Biochemist: The target is the archaeal nascent polypeptide-associated complex protein: MFGGNMDQMMKQMGMDMEEINAEKVEVHLSNGKKLVFKDPGLSKIEAQGKEIFQLQGNYSEEASIPEEDIELVMEKTEASREEAEKALENEGDVAAAVMSLQ

The starting design is a 93-residue minibinder: GKKISVKIKAKTPEEFIKKLKKKIEEGVKKLSDEELIMFNILLALEVYKFFPEKGVVLSVLGPKPIDKKYRKLTFIYIFSDGTEIEISVIRPN

Where do they meet?

Structural biologist: Binder helix 2 lies against target M6, M9, M10, M13, I45 and I52. Binder strand 1 pairs with the target backbone at F53, L55 and G57, while strands 2 and 3 reach target Y59, L29 and S30. These structures and all effects on binding are computed, so they are plausible estimates rather than measurements.

Biochemist: The first trial changes the binder by M38F+V60I. In helix 2, M38 touches target M6, M9 and M10; in strand 1, V60 touches target F37 and L55. What happens?

Structural biologist: The pair is predicted to be neutral. F38 adds target M13 and I60 adds target V27, without evident benefit. Only improvements enter the parent sequence, the best design so far, so it stays unchanged.

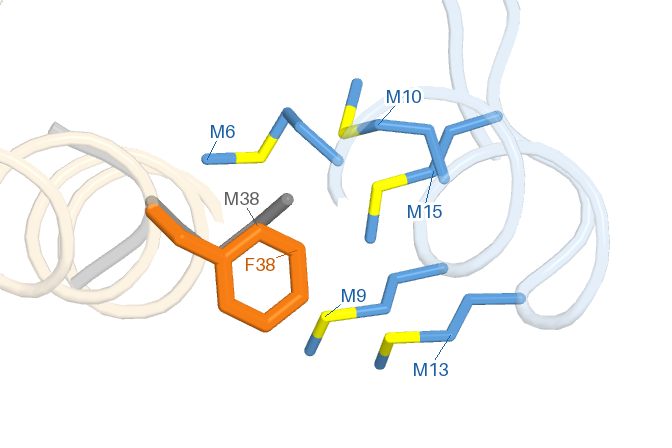
Binder M38F beside target M6, M9, M10, M13 and M15, with the old side chain gray, the new one orange and target residues blue. Each close-up shows one of several predicted models, with close polar atoms joined by dashes; the discussion ignores those that don't recur across predictions.

Biochemist: What about Y48K+E84T? Y48 in helix 2 rests against target K50 and I52; E84 in strand 3 touches target L29 and hydrogen-bonds to S30.

Structural biologist: Predicted stability hardly moves. K48 keeps the same partners. T84 loses steady contact, but binder G82 gains a hydrogen bond to target S30, which may compensate.

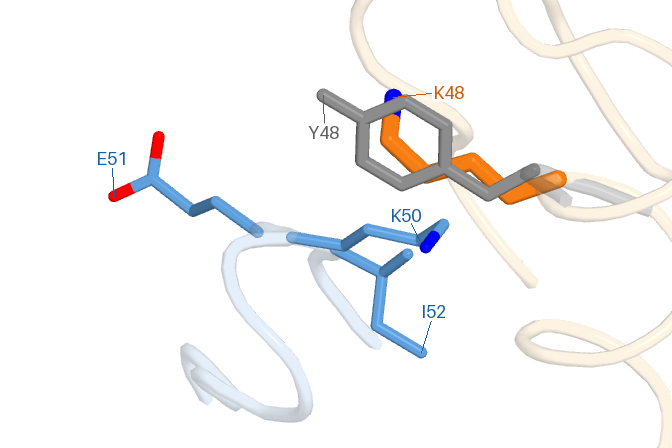
Binder Y48K with target K50, E51 and I52.

Biochemist: And N40S+K49D? These helix 2 residues only graze target Q54 and Q48, respectively.

Structural biologist: That is predicted to be severely damaging. No reliable binding arrangement emerges, so contacts cannot explain the loss or show which replacement is responsible.

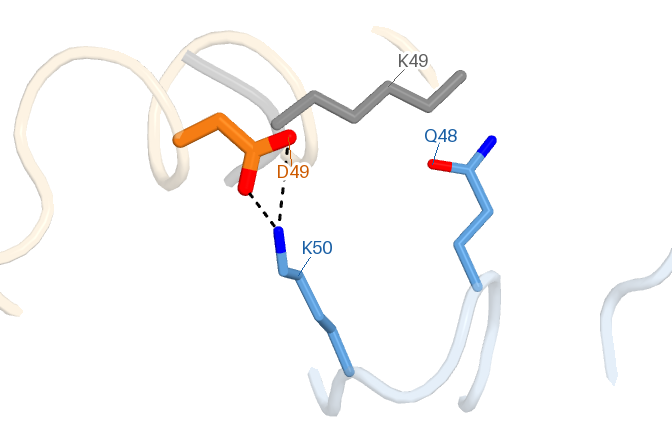
Binder K49D near target Q48 and K50.

Biochemist: In E34Q+L61E, E34 of helix 2 brushes target M6, and L61 of strand 1 makes backbone hydrogen bonds with target L55 and G57. What follows?

Structural biologist: The pair is predicted to destabilize the complex. Q34 remains marginal, but position 61 loses its backbone bonds, and binder S59 unpairs from target F53. A negative charge here may disturb the strand pairing.

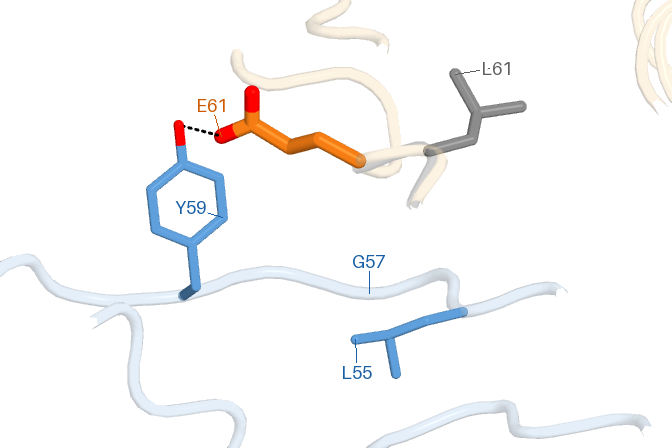
Binder L61E with target L55, G57 and Y59.

Biochemist: Further along strand 1 is G62S+K64I. G62 lightly touches target G57 and Y59; K64 contacts target Y59 and forms a salt bridge with target E61.

Structural biologist: This is predicted to stabilize the complex, and it becomes the parent sequence. S62 hydrogen-bonds to the target G57 backbone and touches Y59, while I64 only skims target N58. Binder G82 also bonds to target S30. The new hydrogen bonds may outweigh the lost salt bridge, though neither replacement can be credited alone.

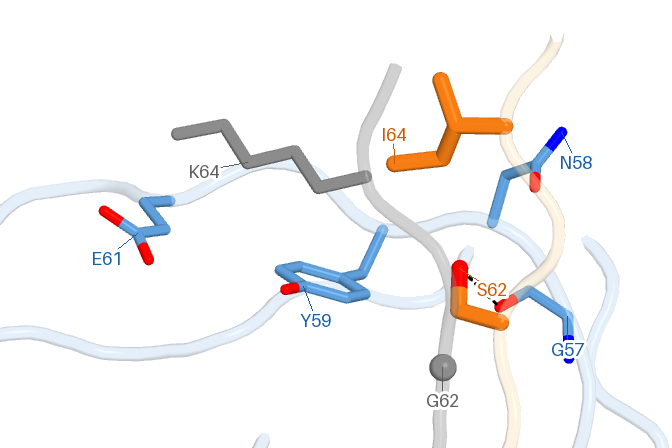
Binder G62S+K64I with target G57, N58, Y59 and E61.

Biochemist: How does K2Q+I76V fare? K2, in a loop, has no lasting target contact; I76 in strand 2 leans on target Y59.

Structural biologist: It is predicted to be damaging. Q2 still has no steady partner, and V76 scarcely reaches target Y59. Shortening that side chain plausibly loosens the packing.

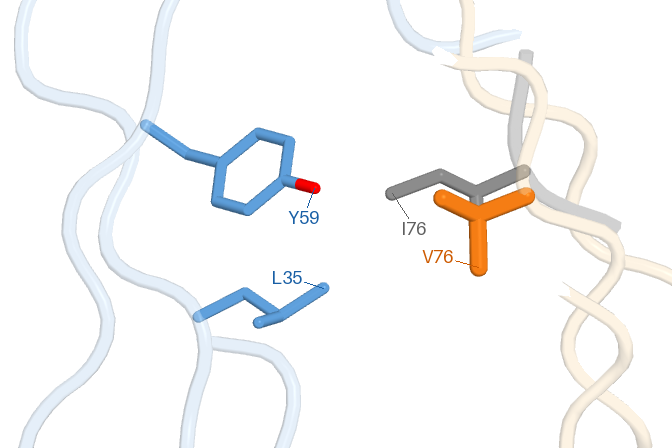
Binder I76V near target L35 and Y59.

Biochemist: Consider N40H+S59K. N40 grazes target Q54, and S59 in strand 1 pairs with the backbone of target F53 and L55.

Structural biologist: The prediction is strong destabilization, with no dependable placement of the binder. Larger side chains might crowd the paired strands. Alternatively, N40 itself may matter, since it also changes in N40S+K49D, but neither trial isolates it.

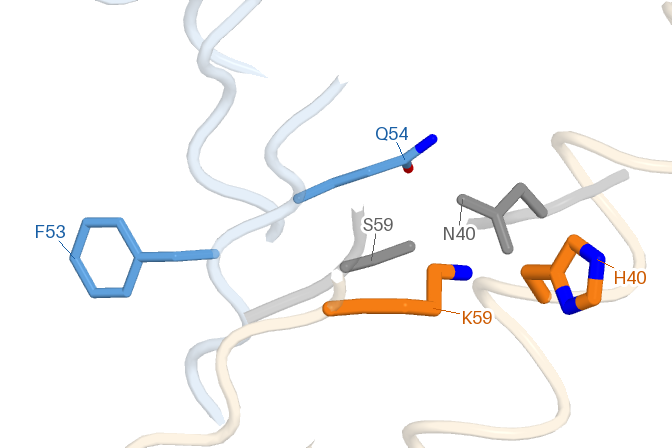
Binder N40H+S59K with target F53 and Q54.

Biochemist: What of M38F+E84F? In the current parent sequence, M38 touches target M10 and E84 touches target L29.

Structural biologist: They are predicted to be tolerated, with no gain. F38 spreads across target M6, M9, M10 and M13, and F84 meets target L29 and N31. Binder L61 loses its bond to target G57, possibly offsetting the extra packing.

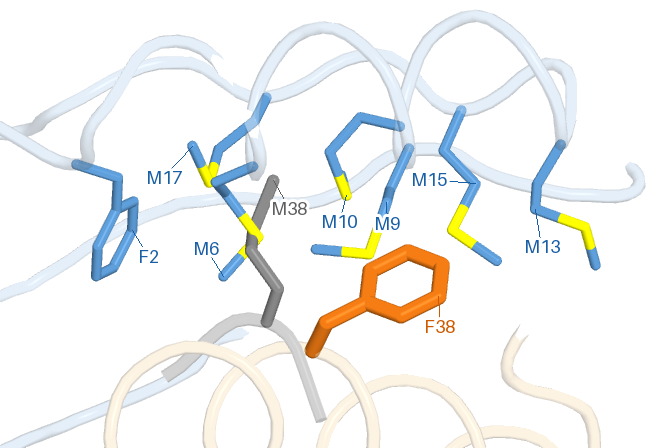
Binder M38F among target F2, M6, M9, M10, M13, M15 and M17.

Biochemist: Next is S62G+P63T in strand 1. S62 bonds to target G57 and touches Y59; P63 just brushes target N58.

Structural biologist: This is predicted to be advantageous and is carried forward as the parent sequence. G62 gives up serine's hydrogen bond, but T63 pairs with the backbone of target G57 and Y59. Binder I64 now touches target Y59, and binder K72 forms a salt bridge with target E61. Proline lacks a backbone amide hydrogen, so replacing it probably lets the pairing extend.

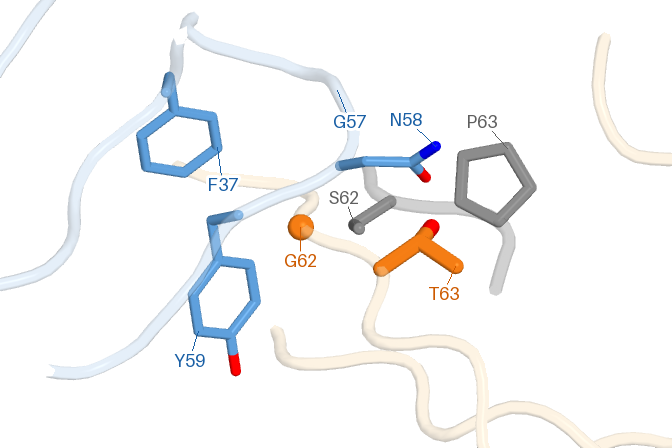
Binder S62G+P63T with target F37, G57, N58 and Y59.

Biochemist: And L45R+I78M? L45 in helix 2 contacts target A47 and I52; I78 in strand 2 contacts target L29.

Structural biologist: The complex is predicted to be about as stable as before. R45 shifts to target M15, and M78 reaches target V27 as well as L29. Packing seems to be redistributed without improving.

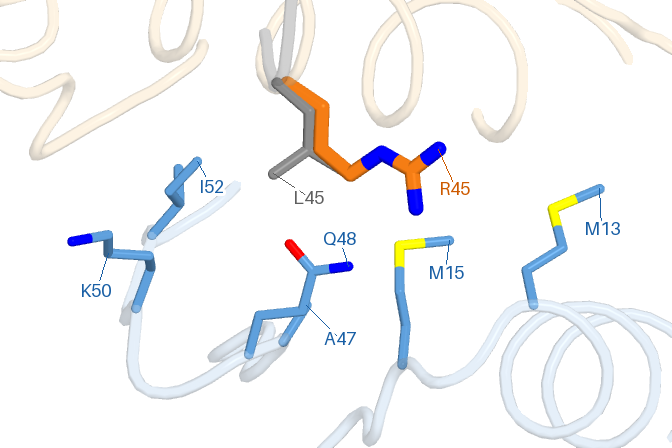
Binder L45R near target M13, M15, A47 and I52.

Biochemist: In K49R+L61Q, K49 has only glancing contact with target Q48, while L61 pairs with target L55 and G57. What is the result?

Structural biologist: No real change is predicted. R49 has no steady partner, and Q61 preserves the backbone bonds. Leucine therefore seems dispensable, and glutamate's charge may explain the earlier loss, although the parent sequence and accompanying replacement differ.

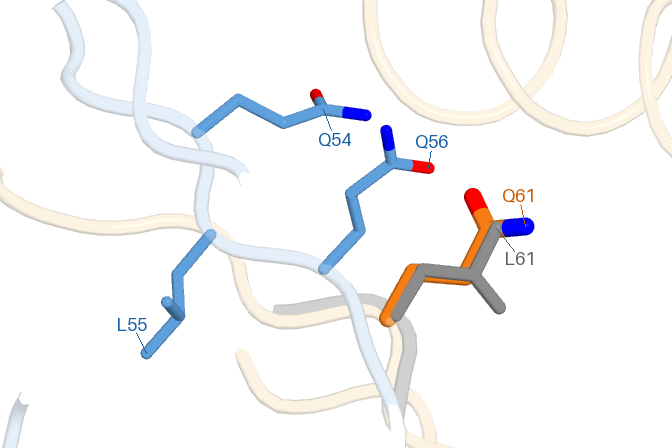
Binder L61Q beside target Q54, L55 and Q56.

Biochemist: What about Y48Q+L58Q? Y48 lies against target K50 and I52, and L58 in strand 1 against target F53, Q54 and L55.

Structural biologist: Together they are predicted to destabilize the complex. Binder Q48 retains target K50 and bonds to the E51 backbone, but Q58 only grazes target F53. Since Y48K is tolerated in an earlier pair, lost hydrophobic packing at position 58 is the likelier cause.

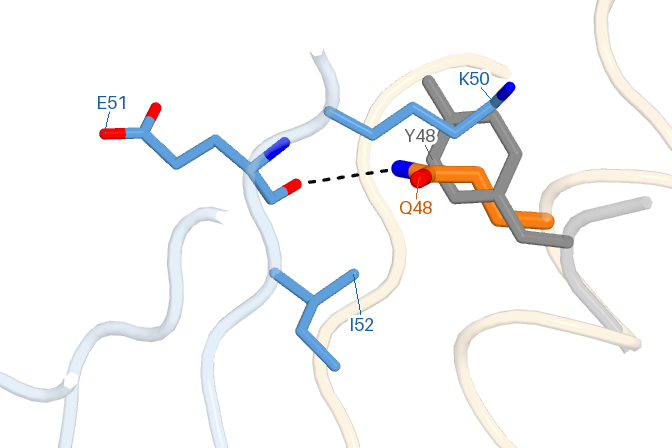
Binder Y48Q with target K50, E51 and I52.

Biochemist: Take I76K+E86P. I76 now touches target L29; E86 in strand 3 forms a salt bridge with target K33 but sits near the like-charged target E61.

Structural biologist: A damaging effect is predicted. K76 contacts target L35, P86 has no steady partner, and binder K72 loses its salt bridge. Either a charge among hydrophobic residues or a proline within a strand could be responsible.

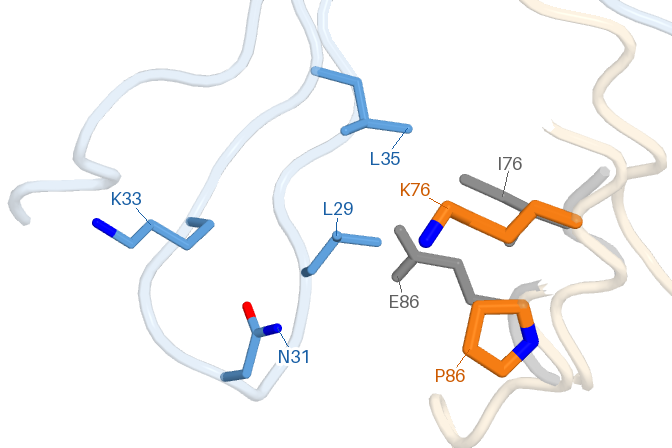
Binder I76K+E86P with target L29, N31, K33 and L35.

Biochemist: How about L42I+E84D? L42 in helix 2 touches target M15; E84 contacts target L29 and hydrogen-bonds to S30.

Structural biologist: That trial is predicted to be neutral. I42 meets target M13 instead, and the shorter D84 hardly reaches target L29 or S30. Again, the hydrogen bonds of binder E84 appear optional.

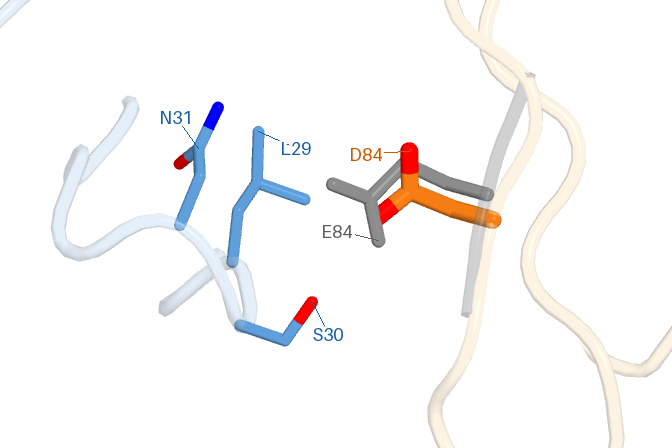
Binder E84D near target L29, S30 and N31.

Biochemist: Then I37S+T74Y. I37 in helix 2 nestles against target F2, M6 and Q56, its backbone bonding to Q54. T74 in strand 2 touches and hydrogen-bonds to target Y59.

Structural biologist: These replacements are predicted to be damaging. S37 bonds to target Q54 and Q56 but loses the packing, while Y74 touches target Y59 without the hydrogen bond. Binder K72 also loses its salt bridge. Any of these losses could contribute.

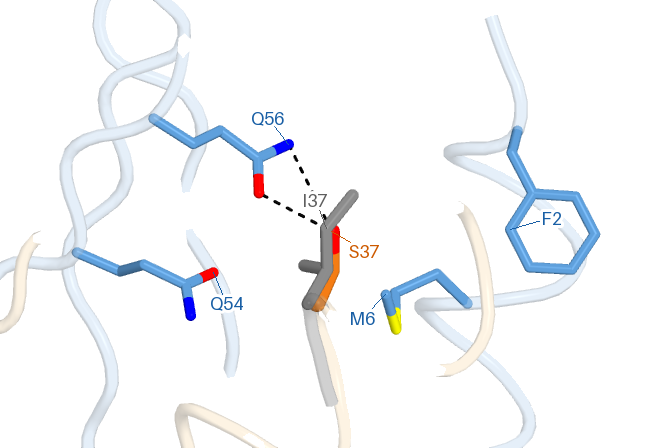
Binder I37S with target F2, M6, Q54 and Q56.

Biochemist: And I37T+L42I, starting from those same I37 contacts and with L42 against target M15?

Structural biologist: The pair is predicted to be tolerated, without advantage. T37 keeps isoleucine's contacts and adds a hydrogen bond to target Q56, while I42 moves to target M13. Threonine's methyl group may preserve packing that serine cannot.

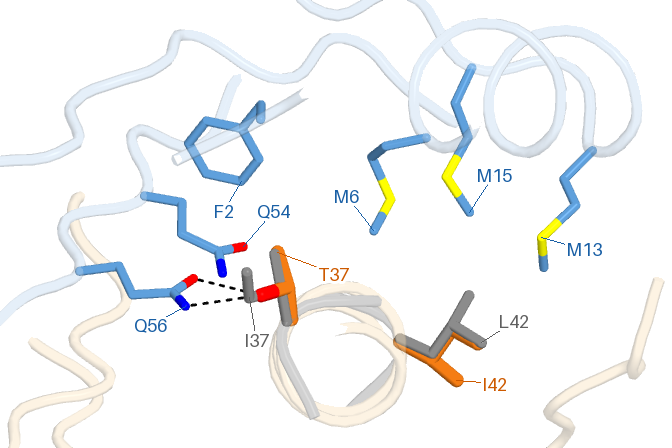
Binder I37T+L42I with target F2, M6, M13, M15, Q54 and Q56.

Biochemist: What does L45V+K49S do? L45 touches target A47 and I52, and K49 skims target Q48.

Structural biologist: Predicted stability stays about level. V45 only brushes target M15 and I52, and S49 has no lasting contact. Binder A44 now meets target I52 and binder N40 bonds to target Q54, perhaps making up the difference.

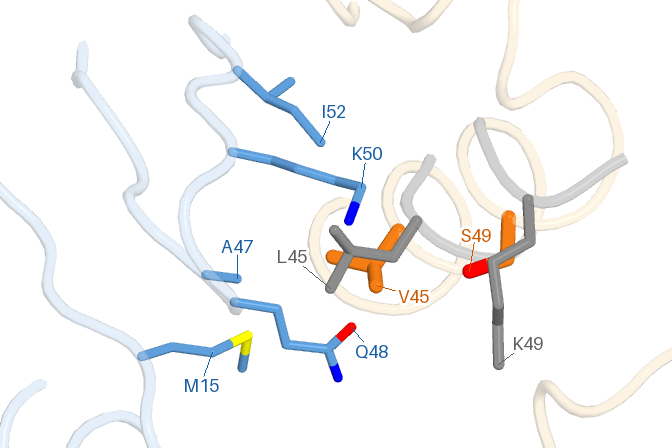
Binder L45V+K49S near target M15, A47, Q48, K50 and I52.

Biochemist: In V57L+T63P, both original strand 1 residues make backbone hydrogen bonds: V57 with target F53, and T63 with target G57 and Y59. What happens?

Structural biologist: This is predicted to destabilize the complex greatly. L57 keeps its pairing and adds contact with target I52. P63 touches target Y59 but loses the backbone bonds, and binder K72 loses its salt bridge. Proline probably cuts the pairing short, though V57L may contribute to the loss.

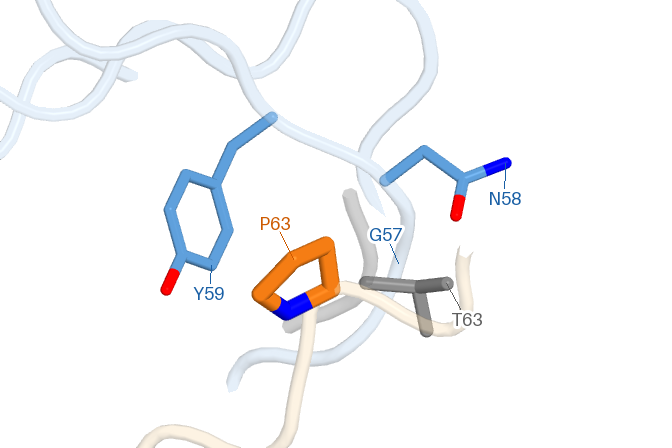
Binder T63P with target G57, N58 and Y59.

Biochemist: What about K22R+I66F? Neither K22 in helix 1 nor I66 in strand 1 steadily contacts the target.

Structural biologist: The predicted effect is negligible, presumably because R22 and F66 also stay out of the interface.

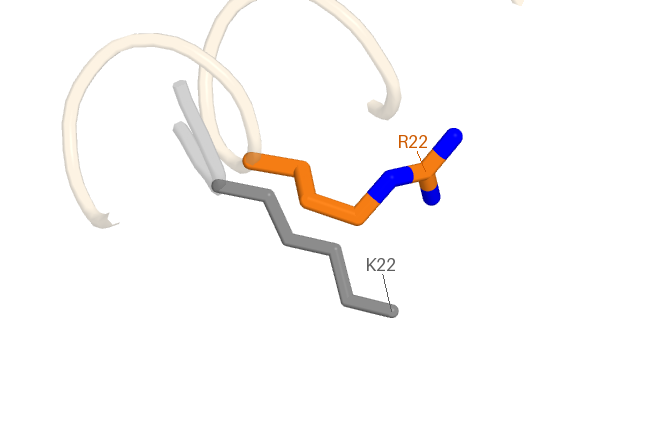
Binder K22R, with no target residue close enough to draw.

Biochemist: Which design ranks highest overall?

Structural biologist: The one carrying P63T+K64I relative to the start, with glycine back at position 62. It is predicted to form a far more stable complex than the starting design: GKKISVKIKAKTPEEFIKKLKKKIEEGVKKLSDEELIMFNILLALEVYKFFPEKGVVLSVLGTIPIDKKYRKLTFIYIFSDGTEIEISVIRPN

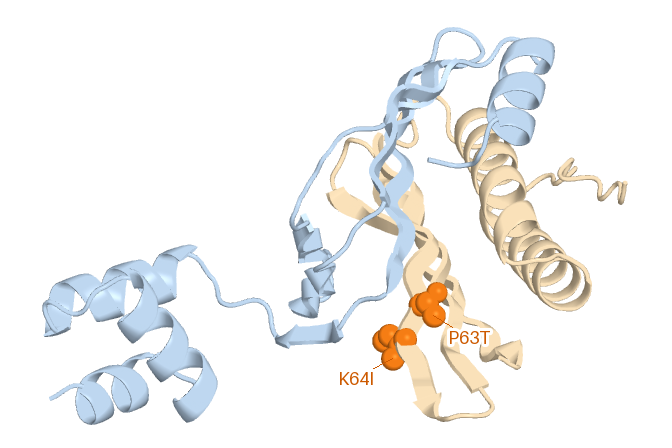
The whole final complex, with the target pale blue, the binder pale orange and side chains that differ from the start as orange spheres.

Biochemist: So what does this target want from a binder?

Structural biologist: The predictions favor an uninterrupted strand, with binder positions 57, 59, 61 and 63 pairing along the target backbone from F53 to Y59. Valine, serine, leucine and threonine serve there, respectively, and glutamine also fits at 61. They favor hydrophobic side chains at binder 58 and 60 against target F53, L55 and F37, and isoleucine at 76 near target L29. Binder I64 and T74 meet target Y59, with binder K72 opposite target E61.

On helix 2, the favored arrangement has isoleucine or threonine at 37 and nonpolar residues at 38, 41 and 42 facing the target's methionines. Extra bulk at 38 brings no predicted gain, and binder positions 45, 48 and 84 look adaptable.

The predictions argue against proline at binder 63 or 86, glutamate at 61, lysine at 59, glutamine at 58, valine or lysine at 76, and I37S+T74Y. They also suggest keeping N40 and avoiding aspartate at 49. Because the replacements come in pairs, each single-position preference remains an inference.